The target is MerD, an HTH-type transcriptional regulator from a gammaproteobacterium: MKAYTISRLARDAGVSVHIVRDYELRGLFRPCKCTTNGYRIYDKPCLQRLRFILAGKEAGLSLGELECLCKAMDDSDTEHFQRSVTRIRELLAQKIGLQRKFGRQLSALLPHVSRA

The starting binder is a nanobody: QVQLVESGGGSVQAGGSLRLSCAASGSTLDTSTVGWFRQAPGKEREGVAALYYFLHMKYYANSVKGRFTVSLDNAKNTVYLQMNSLKPEDTALYYCAAVKGVSIKRDKPSSYDYWGQGTQVTVSA

A model of the two together, with the target as the first chain:
């Protein structure tokens, strides 16, 4: 089993240790175990989950929305999980629509540019 | 050509514990959803627990939550179902099943592509 320190986890995820600690405190993910000395140990699934969360943040989801999604991912209610995934996909579709609308408005400001 | 082999079934008195194993060949389980199902005589096959190890996603049926734990030993490519505080109503033929990737319908047999042959669990009063 390959073990990660918090510093290595943060480096491999491309974020600060502060971000890792903040996300852990919010319950977005958790270490795989703690040593008797209180050090947190992370594994490859921790890294993959952190990357999944970061991708959602980069796509424009709020931390609150990600907290709700992660709670649903850990829930035993499969219908609740399906509804949560569907809601997130709808939120993302709305954001894409707004981005495309504003992109068209910007293109309309340019007299000679072909819209792609 | 994924093959799943369950083991660890047997007879136990109510309140006892058993650990089921599901060993896989032909694919790695760490990027698959692995589900445990059970079927009692005259009843429909029902989802008991599931694990998507890659993102630490777990599912448990309400009837077993707090008593059953699913886990993966990645080195052995084996998923376990630890069953504690067993009750007579847990008596069933237990199956493991797998599908690549995340399964949103973790409790539905139709969501799984590969199945083991089952292992019997009998809980006496």

The site is mostly helical. One patch, around MerD's P45, Q48, R49 and F52, meets the nanobody's CDR2. Another, from M73 to Q82, includes a polar loop and meets both CDR2 and CDR3. Numbering runs sequentially along each chain and follows no antibody scheme.

Each candidate makes its swaps in the template, the best design so far. All structures and outcomes here are computed, and none has been confirmed by experiment.

## Candidate 1: L55->H

The binder's L55, in CDR2, rests against MerD's R49 and F52 and forms a backbone hydrogen bond to R49. With histidine here, predicted affinity decreases sharply. No reliable bound arrangement emerges, possibly because a polar imidazole is a poor partner for F52's ring and R49's hydrocarbon stem.

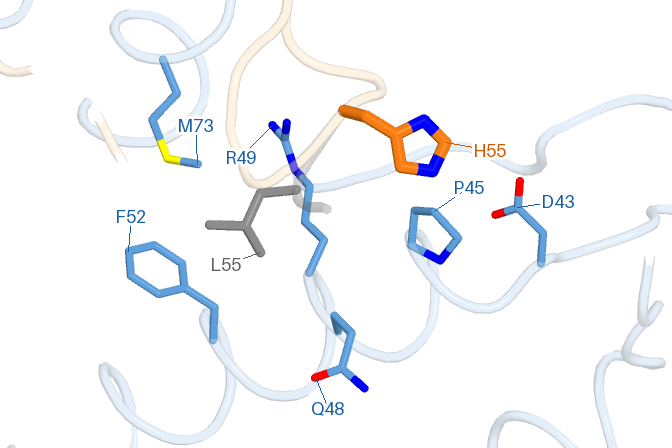
L55->H laid onto the template's pose, with the old side chain gray, the new one orange, and target residues including R49 and F52 blue. These views use one predicted model apiece and draw its polar contacts as dashes; a bond that most other predictions lack is treated as absent in the text.

## Candidate 2: F54->V/D107->H

F54 in CDR2 lies against the target's Q48, while D107 in CDR3 hydrogen-bonds to its T78. The pair is predicted to bind far worse, and its placement is uncertain. Valine offers less surface and histidine removes a negative charge, so either swap could be responsible.

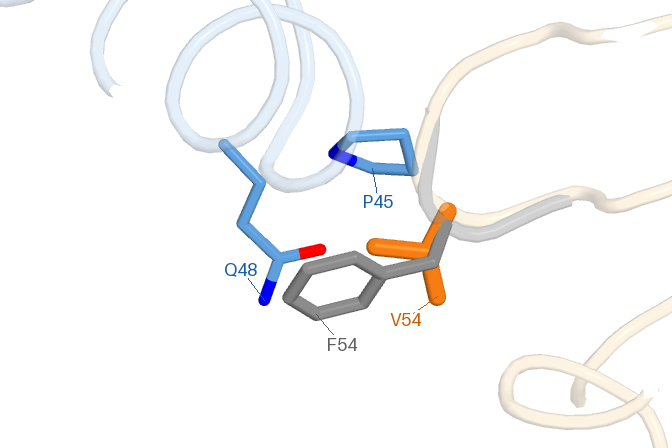
F54->V beside the target's P45 and Q48.

## Candidate 3: Y59->L

The ring of Y59, in CDR2, covers MerD's S76 and T78. Leucine is expected to hurt binding. The modelled complex is too uncertain to show new contacts, but a branched aliphatic group may cover these small polar residues less well than a flat ring.

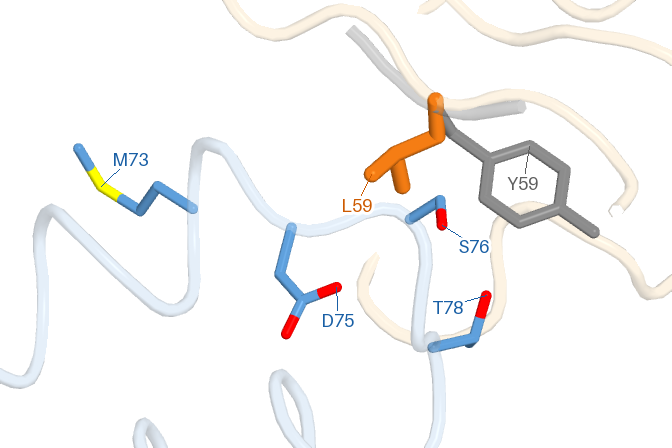
Y59->L with MerD's M73, D75, S76 and T78.

## Candidate 4: R106->L/D107->S

In CDR3, R106 hydrogen-bonds to the target's backbone at M73 and D75, next to D107's bond with T78. Replacing both is predicted to destabilize the complex severely, leaving no dependable pose. Leucine's side chain cannot donate hydrogen bonds to backbone carbonyls, and serine may fall short of T78, though the effects cannot be separated.

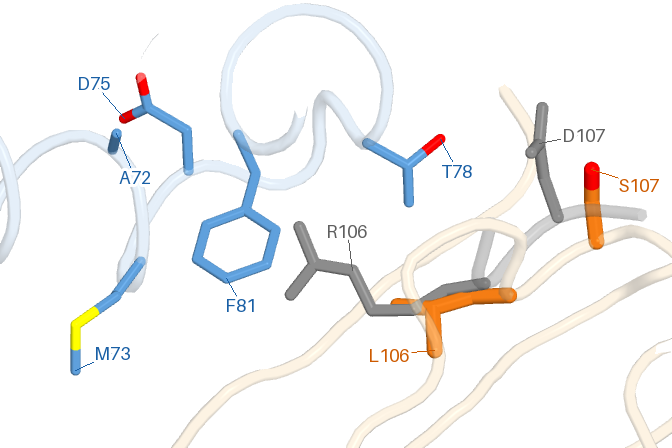
R106->L/D107->S near the target's M73, D75 and T78.

## Candidate 5: Y53->R

Y53 in CDR2 leans on MerD's P45. The arginine variant is predicted to bind much worse and cannot be placed with confidence. Aromatic rings stack well on proline, and a flexible charged chain probably cannot substitute, even with the target's acidic D43 nearby.

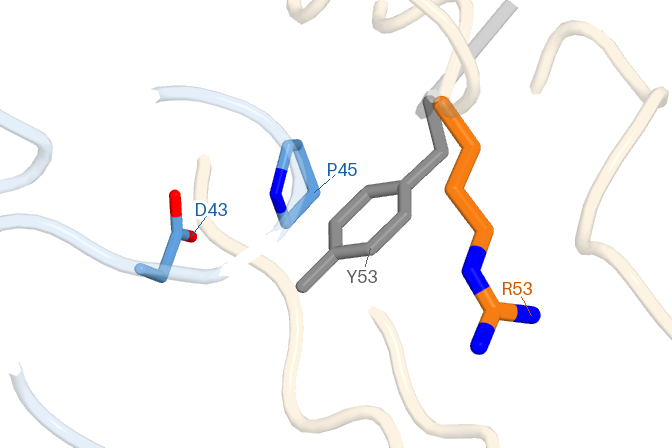
Y53->R next to MerD's D43 and P45.

## Candidate 6: I104->T

I104 in CDR3 touches F81 and Q82 on a target helix. Predicted affinity increases with threonine, and this candidate becomes the template. T104 touches the same residues, so the contacts do not explain the gain; perhaps the smaller side chain fits more easily.

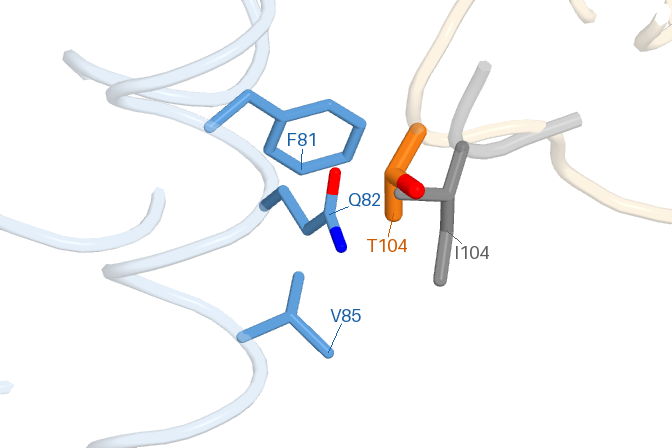
I104->T facing the target's F81, Q82 and V85.

## Candidate 7: D107->N

The template's D107 both hydrogen-bonds to MerD's T78 and sits against it. Asparagine is expected to hurt binding badly, and no trustworthy pose results. Because the amide keeps nearly the same shape, the loss suggests that the carboxylate matters, through its charge or its strength as a hydrogen-bond acceptor.

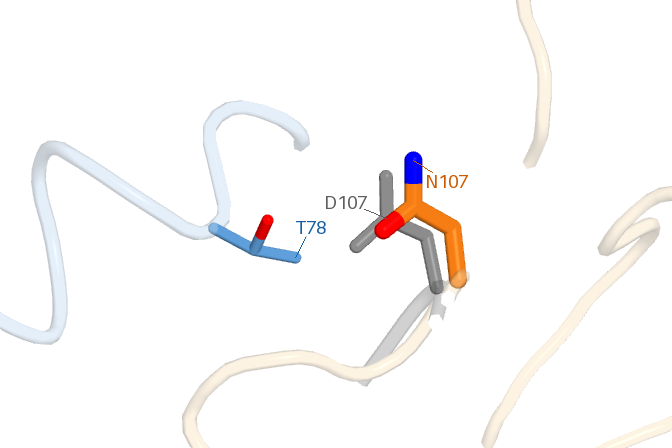
D107->N beside MerD's T78.

## Candidate 8: F54->Y/S103->Y

F54 lies against the target's Q48 and, in this template, also forms a backbone hydrogen bond to it. S103 in CDR3 only grazes the target's F81. Together the tyrosines are predicted to bind worse. Y54 keeps the Q48 interactions and Y103 still just brushes F81, so the contacts reveal neither the cause nor which swap is responsible.

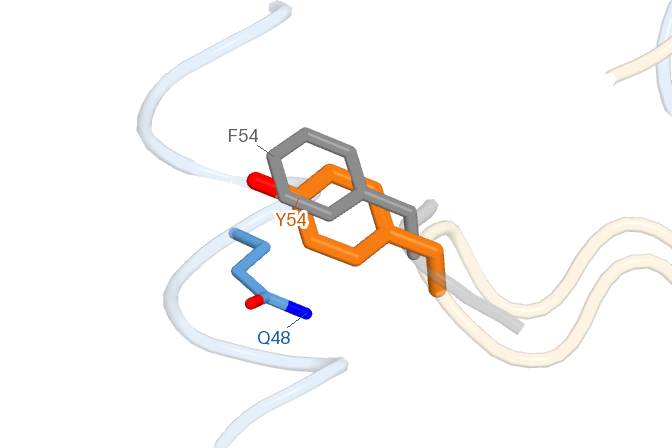
F54->Y alongside the target's Q48.

## Candidate 9: L55->F/H56->G

L55 contacts MerD's R49 and F52. Its neighbour H56 hydrogen-bonds to D43, nestles against D43, P45 and C46, and makes a backbone hydrogen bond to R49. These swaps are predicted to destabilize the complex. F55 additionally reaches Q48 and M73 but loses its backbone bond to R49, while G56 scarcely meets P45. Removing the histidine may outweigh any benefit from the larger ring.

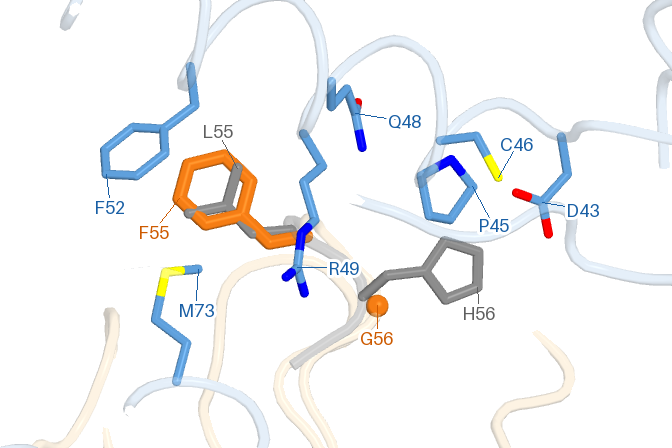
L55->F/H56->G among target residues including D43, P45, R49 and F52.

## Candidate 10: L55->Y/T104->L

L55 sits on the target's R49 and F52, and T104 on its F81 and Q82. This combination is predicted to bind better, and both swaps enter the template. Y55 keeps the backbone bond to R49 and extends to Q48 and M73, while L104 adds V85. Broader packing plausibly helps, although this comparison cannot credit either swap alone.

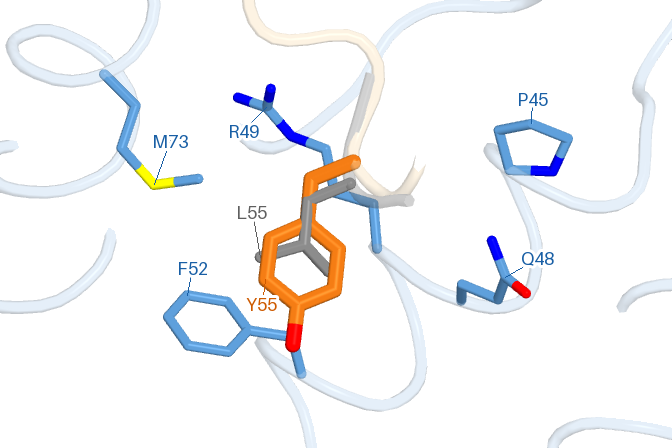
L55->Y with MerD's Q48, R49, F52 and M73.

## Candidate 11: S103->N

The binder's S103 lies at the edge of the interface, hardly in contact with MerD's F81. Asparagine is predicted to stabilize the complex and is carried forward. N103 remains just as peripheral, and L104 loses its contact with the target's Q82, so the contacts leave this improvement unexplained.

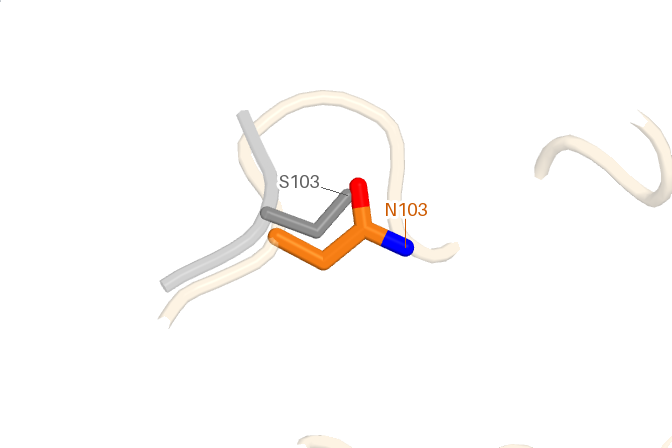
S103->N, with no target residue close enough to be drawn.

## Candidate 12: Y55->D

Y55 now spans the target's Q48, R49 and F52, with a backbone hydrogen bond to R49. Predicted affinity decreases steeply with aspartate, and the binding geometry becomes uncertain. An acid might seem a natural partner for R49, but this position probably needs nonpolar surface, and burying a charge is costly.

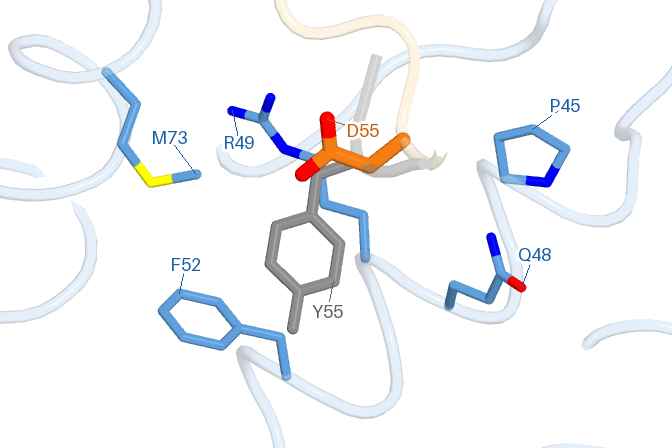
Y55->D laid onto the template's pose, near the target's Q48, R49 and F52.

## Candidate 13: Y59->E

The binder's Y59 still rests on MerD's S76 and T78. Glutamate is predicted to bind far worse, with no convincing placement on the target. Like leucine it lacks the ring, and its charge may also be unwelcome near the target's D74 and D75.

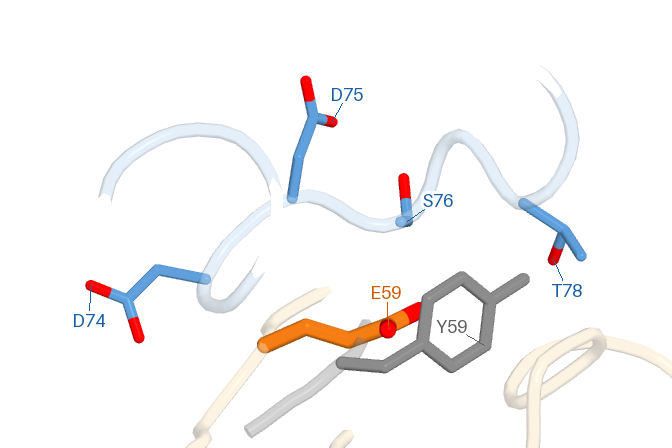
Y59->E near MerD's D74, D75, S76 and T78.

## Candidate 14: Y55->L/K105->R

Y55 covers the target's Q48, R49 and F52, and K105 in CDR3 touches its Q82. Predicted affinity is essentially unchanged, so the template stays. L55 keeps the tyrosine's contacts, R105 only skims Q82, and H56 regains a backbone hydrogen bond to R49. Leucine appears adequate at 55, though opposing effects could be cancelling.

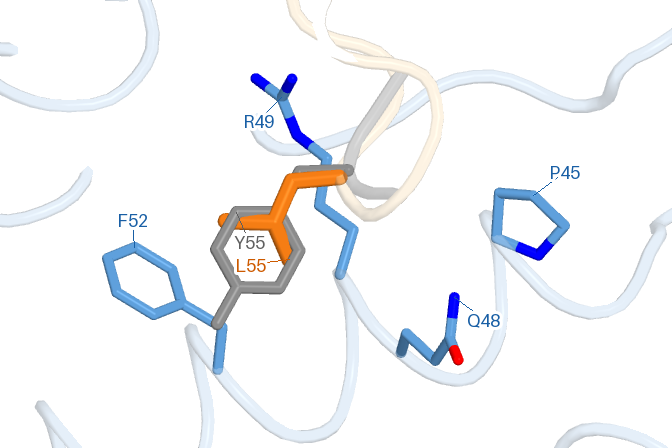
Y55->L with the target's P45, Q48, R49 and F52.

## Candidate 15: Y55->Q/M57->Y

While Y55 occupies the patch around MerD's R49, M57 in CDR2 tucks against its M73 and F81. These swaps are expected to hurt binding greatly. Q55 touches only P45, and Y57 meets R30 and R49, hydrogen-bonding to R30's backbone. The binder also loses Y59's contact with T78 and the backbone bonds from F54 to Q48 and Y60 to S76. Such widespread change suggests that the nanobody shifts, perhaps from lost packing at 55 or added bulk at 57.

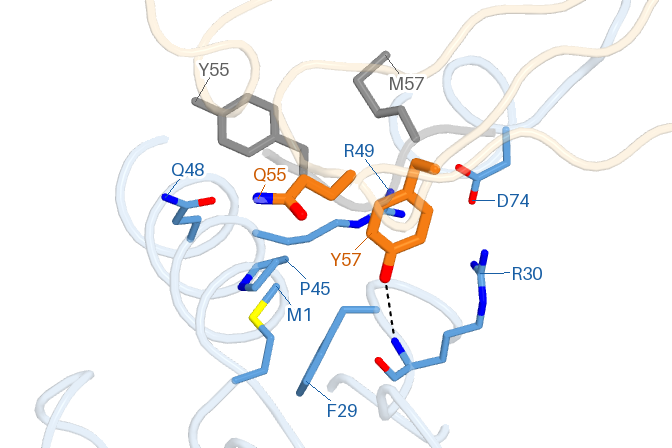
Y55->Q/M57->Y amid target residues including R30, P45 and R49.

## Candidate 16: F54->T

F54 engages the target's Q48 through packing and a backbone hydrogen bond. Threonine is predicted to bind worse. T54 still touches Q48, but the bond disappears, as does one between framework residue K65 and MerD's S76. The ring may help seat the binder in a way that supports distant contacts.

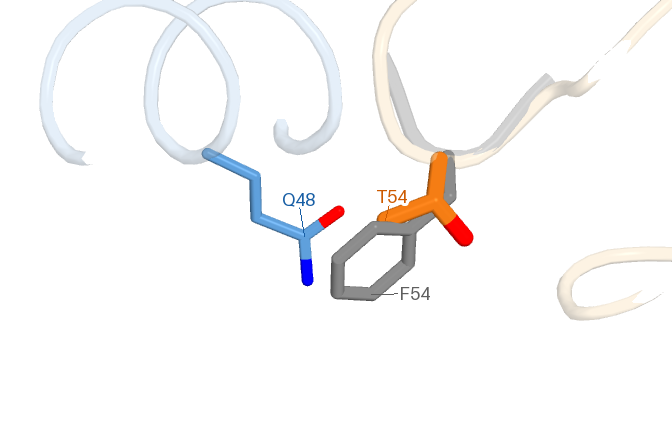
F54->T next to MerD's Q48.

## Candidate 17: V102->I

V102 in CDR3 makes only glancing contact with MerD's F81. Isoleucine is predicted to bind about equally well, and the template is retained. I102 is similarly marginal, so its extra carbon probably finds little to cover.

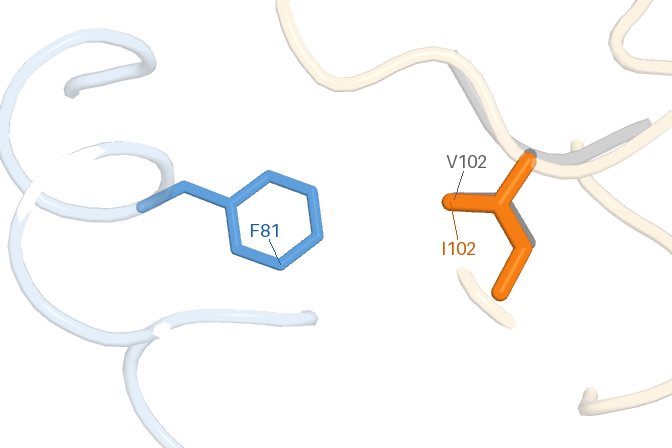
V102->I beside the target's F81.

## The resulting design

The best design overall is candidate 11, which differs from the start by L55->Y/S103->N/I104->L. It is predicted to bind far better than the starting nanobody, with moderate confidence in the modelled interface.

Its sequence is: QVQLVESGGGSVQAGGSLRLSCAASGSTLDTSTVGWFRQAPGKEREGVAALYYFYHMKYYANSVKGRFTVSLDNAKNTVYLQMNSLKPEDTALYYCAAVKGVNLKRDKPSSYDYWGQGTQVTVSA

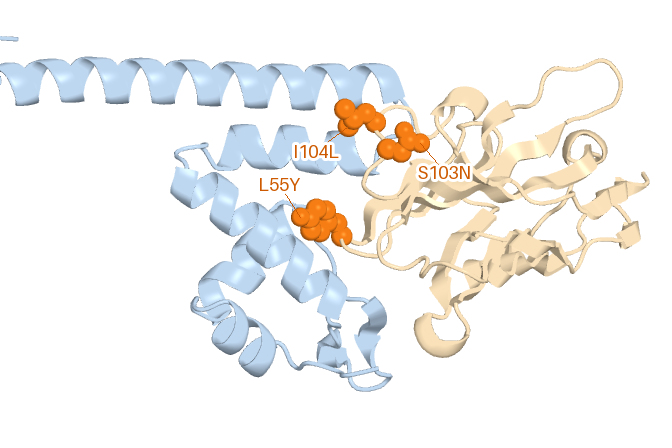
The final complex, with MerD pale blue, the nanobody pale orange, and side chains that differ from the start as orange spheres.

On the patch around MerD's P45 and R49, the predictions favor a ring-rich CDR2: Y53 against P45, F54 against Q48, and tyrosine or leucine at 55 across R49 and F52. They also support keeping H56 by the target's D43 and M57 on its M73 and F81, although each was changed only alongside another swap.

Around MerD's polar loop and T78, they favor the binder's Y59 ring, the D107 carboxylate and, on less direct evidence, R106 as a donor to the target's backbone. At binder position 104, facing F81 and V85, threonine outranks isoleucine, and leucine does well in company with Y55. Asparagine is preferred to serine at 103, for no evident structural reason.

The predictions argue against histidine or aspartate at binder position 55, against trading the rings at 53, 54 or 59 for the charged or smaller residues tried, and against neutralizing D107, even with an amide of nearly identical shape.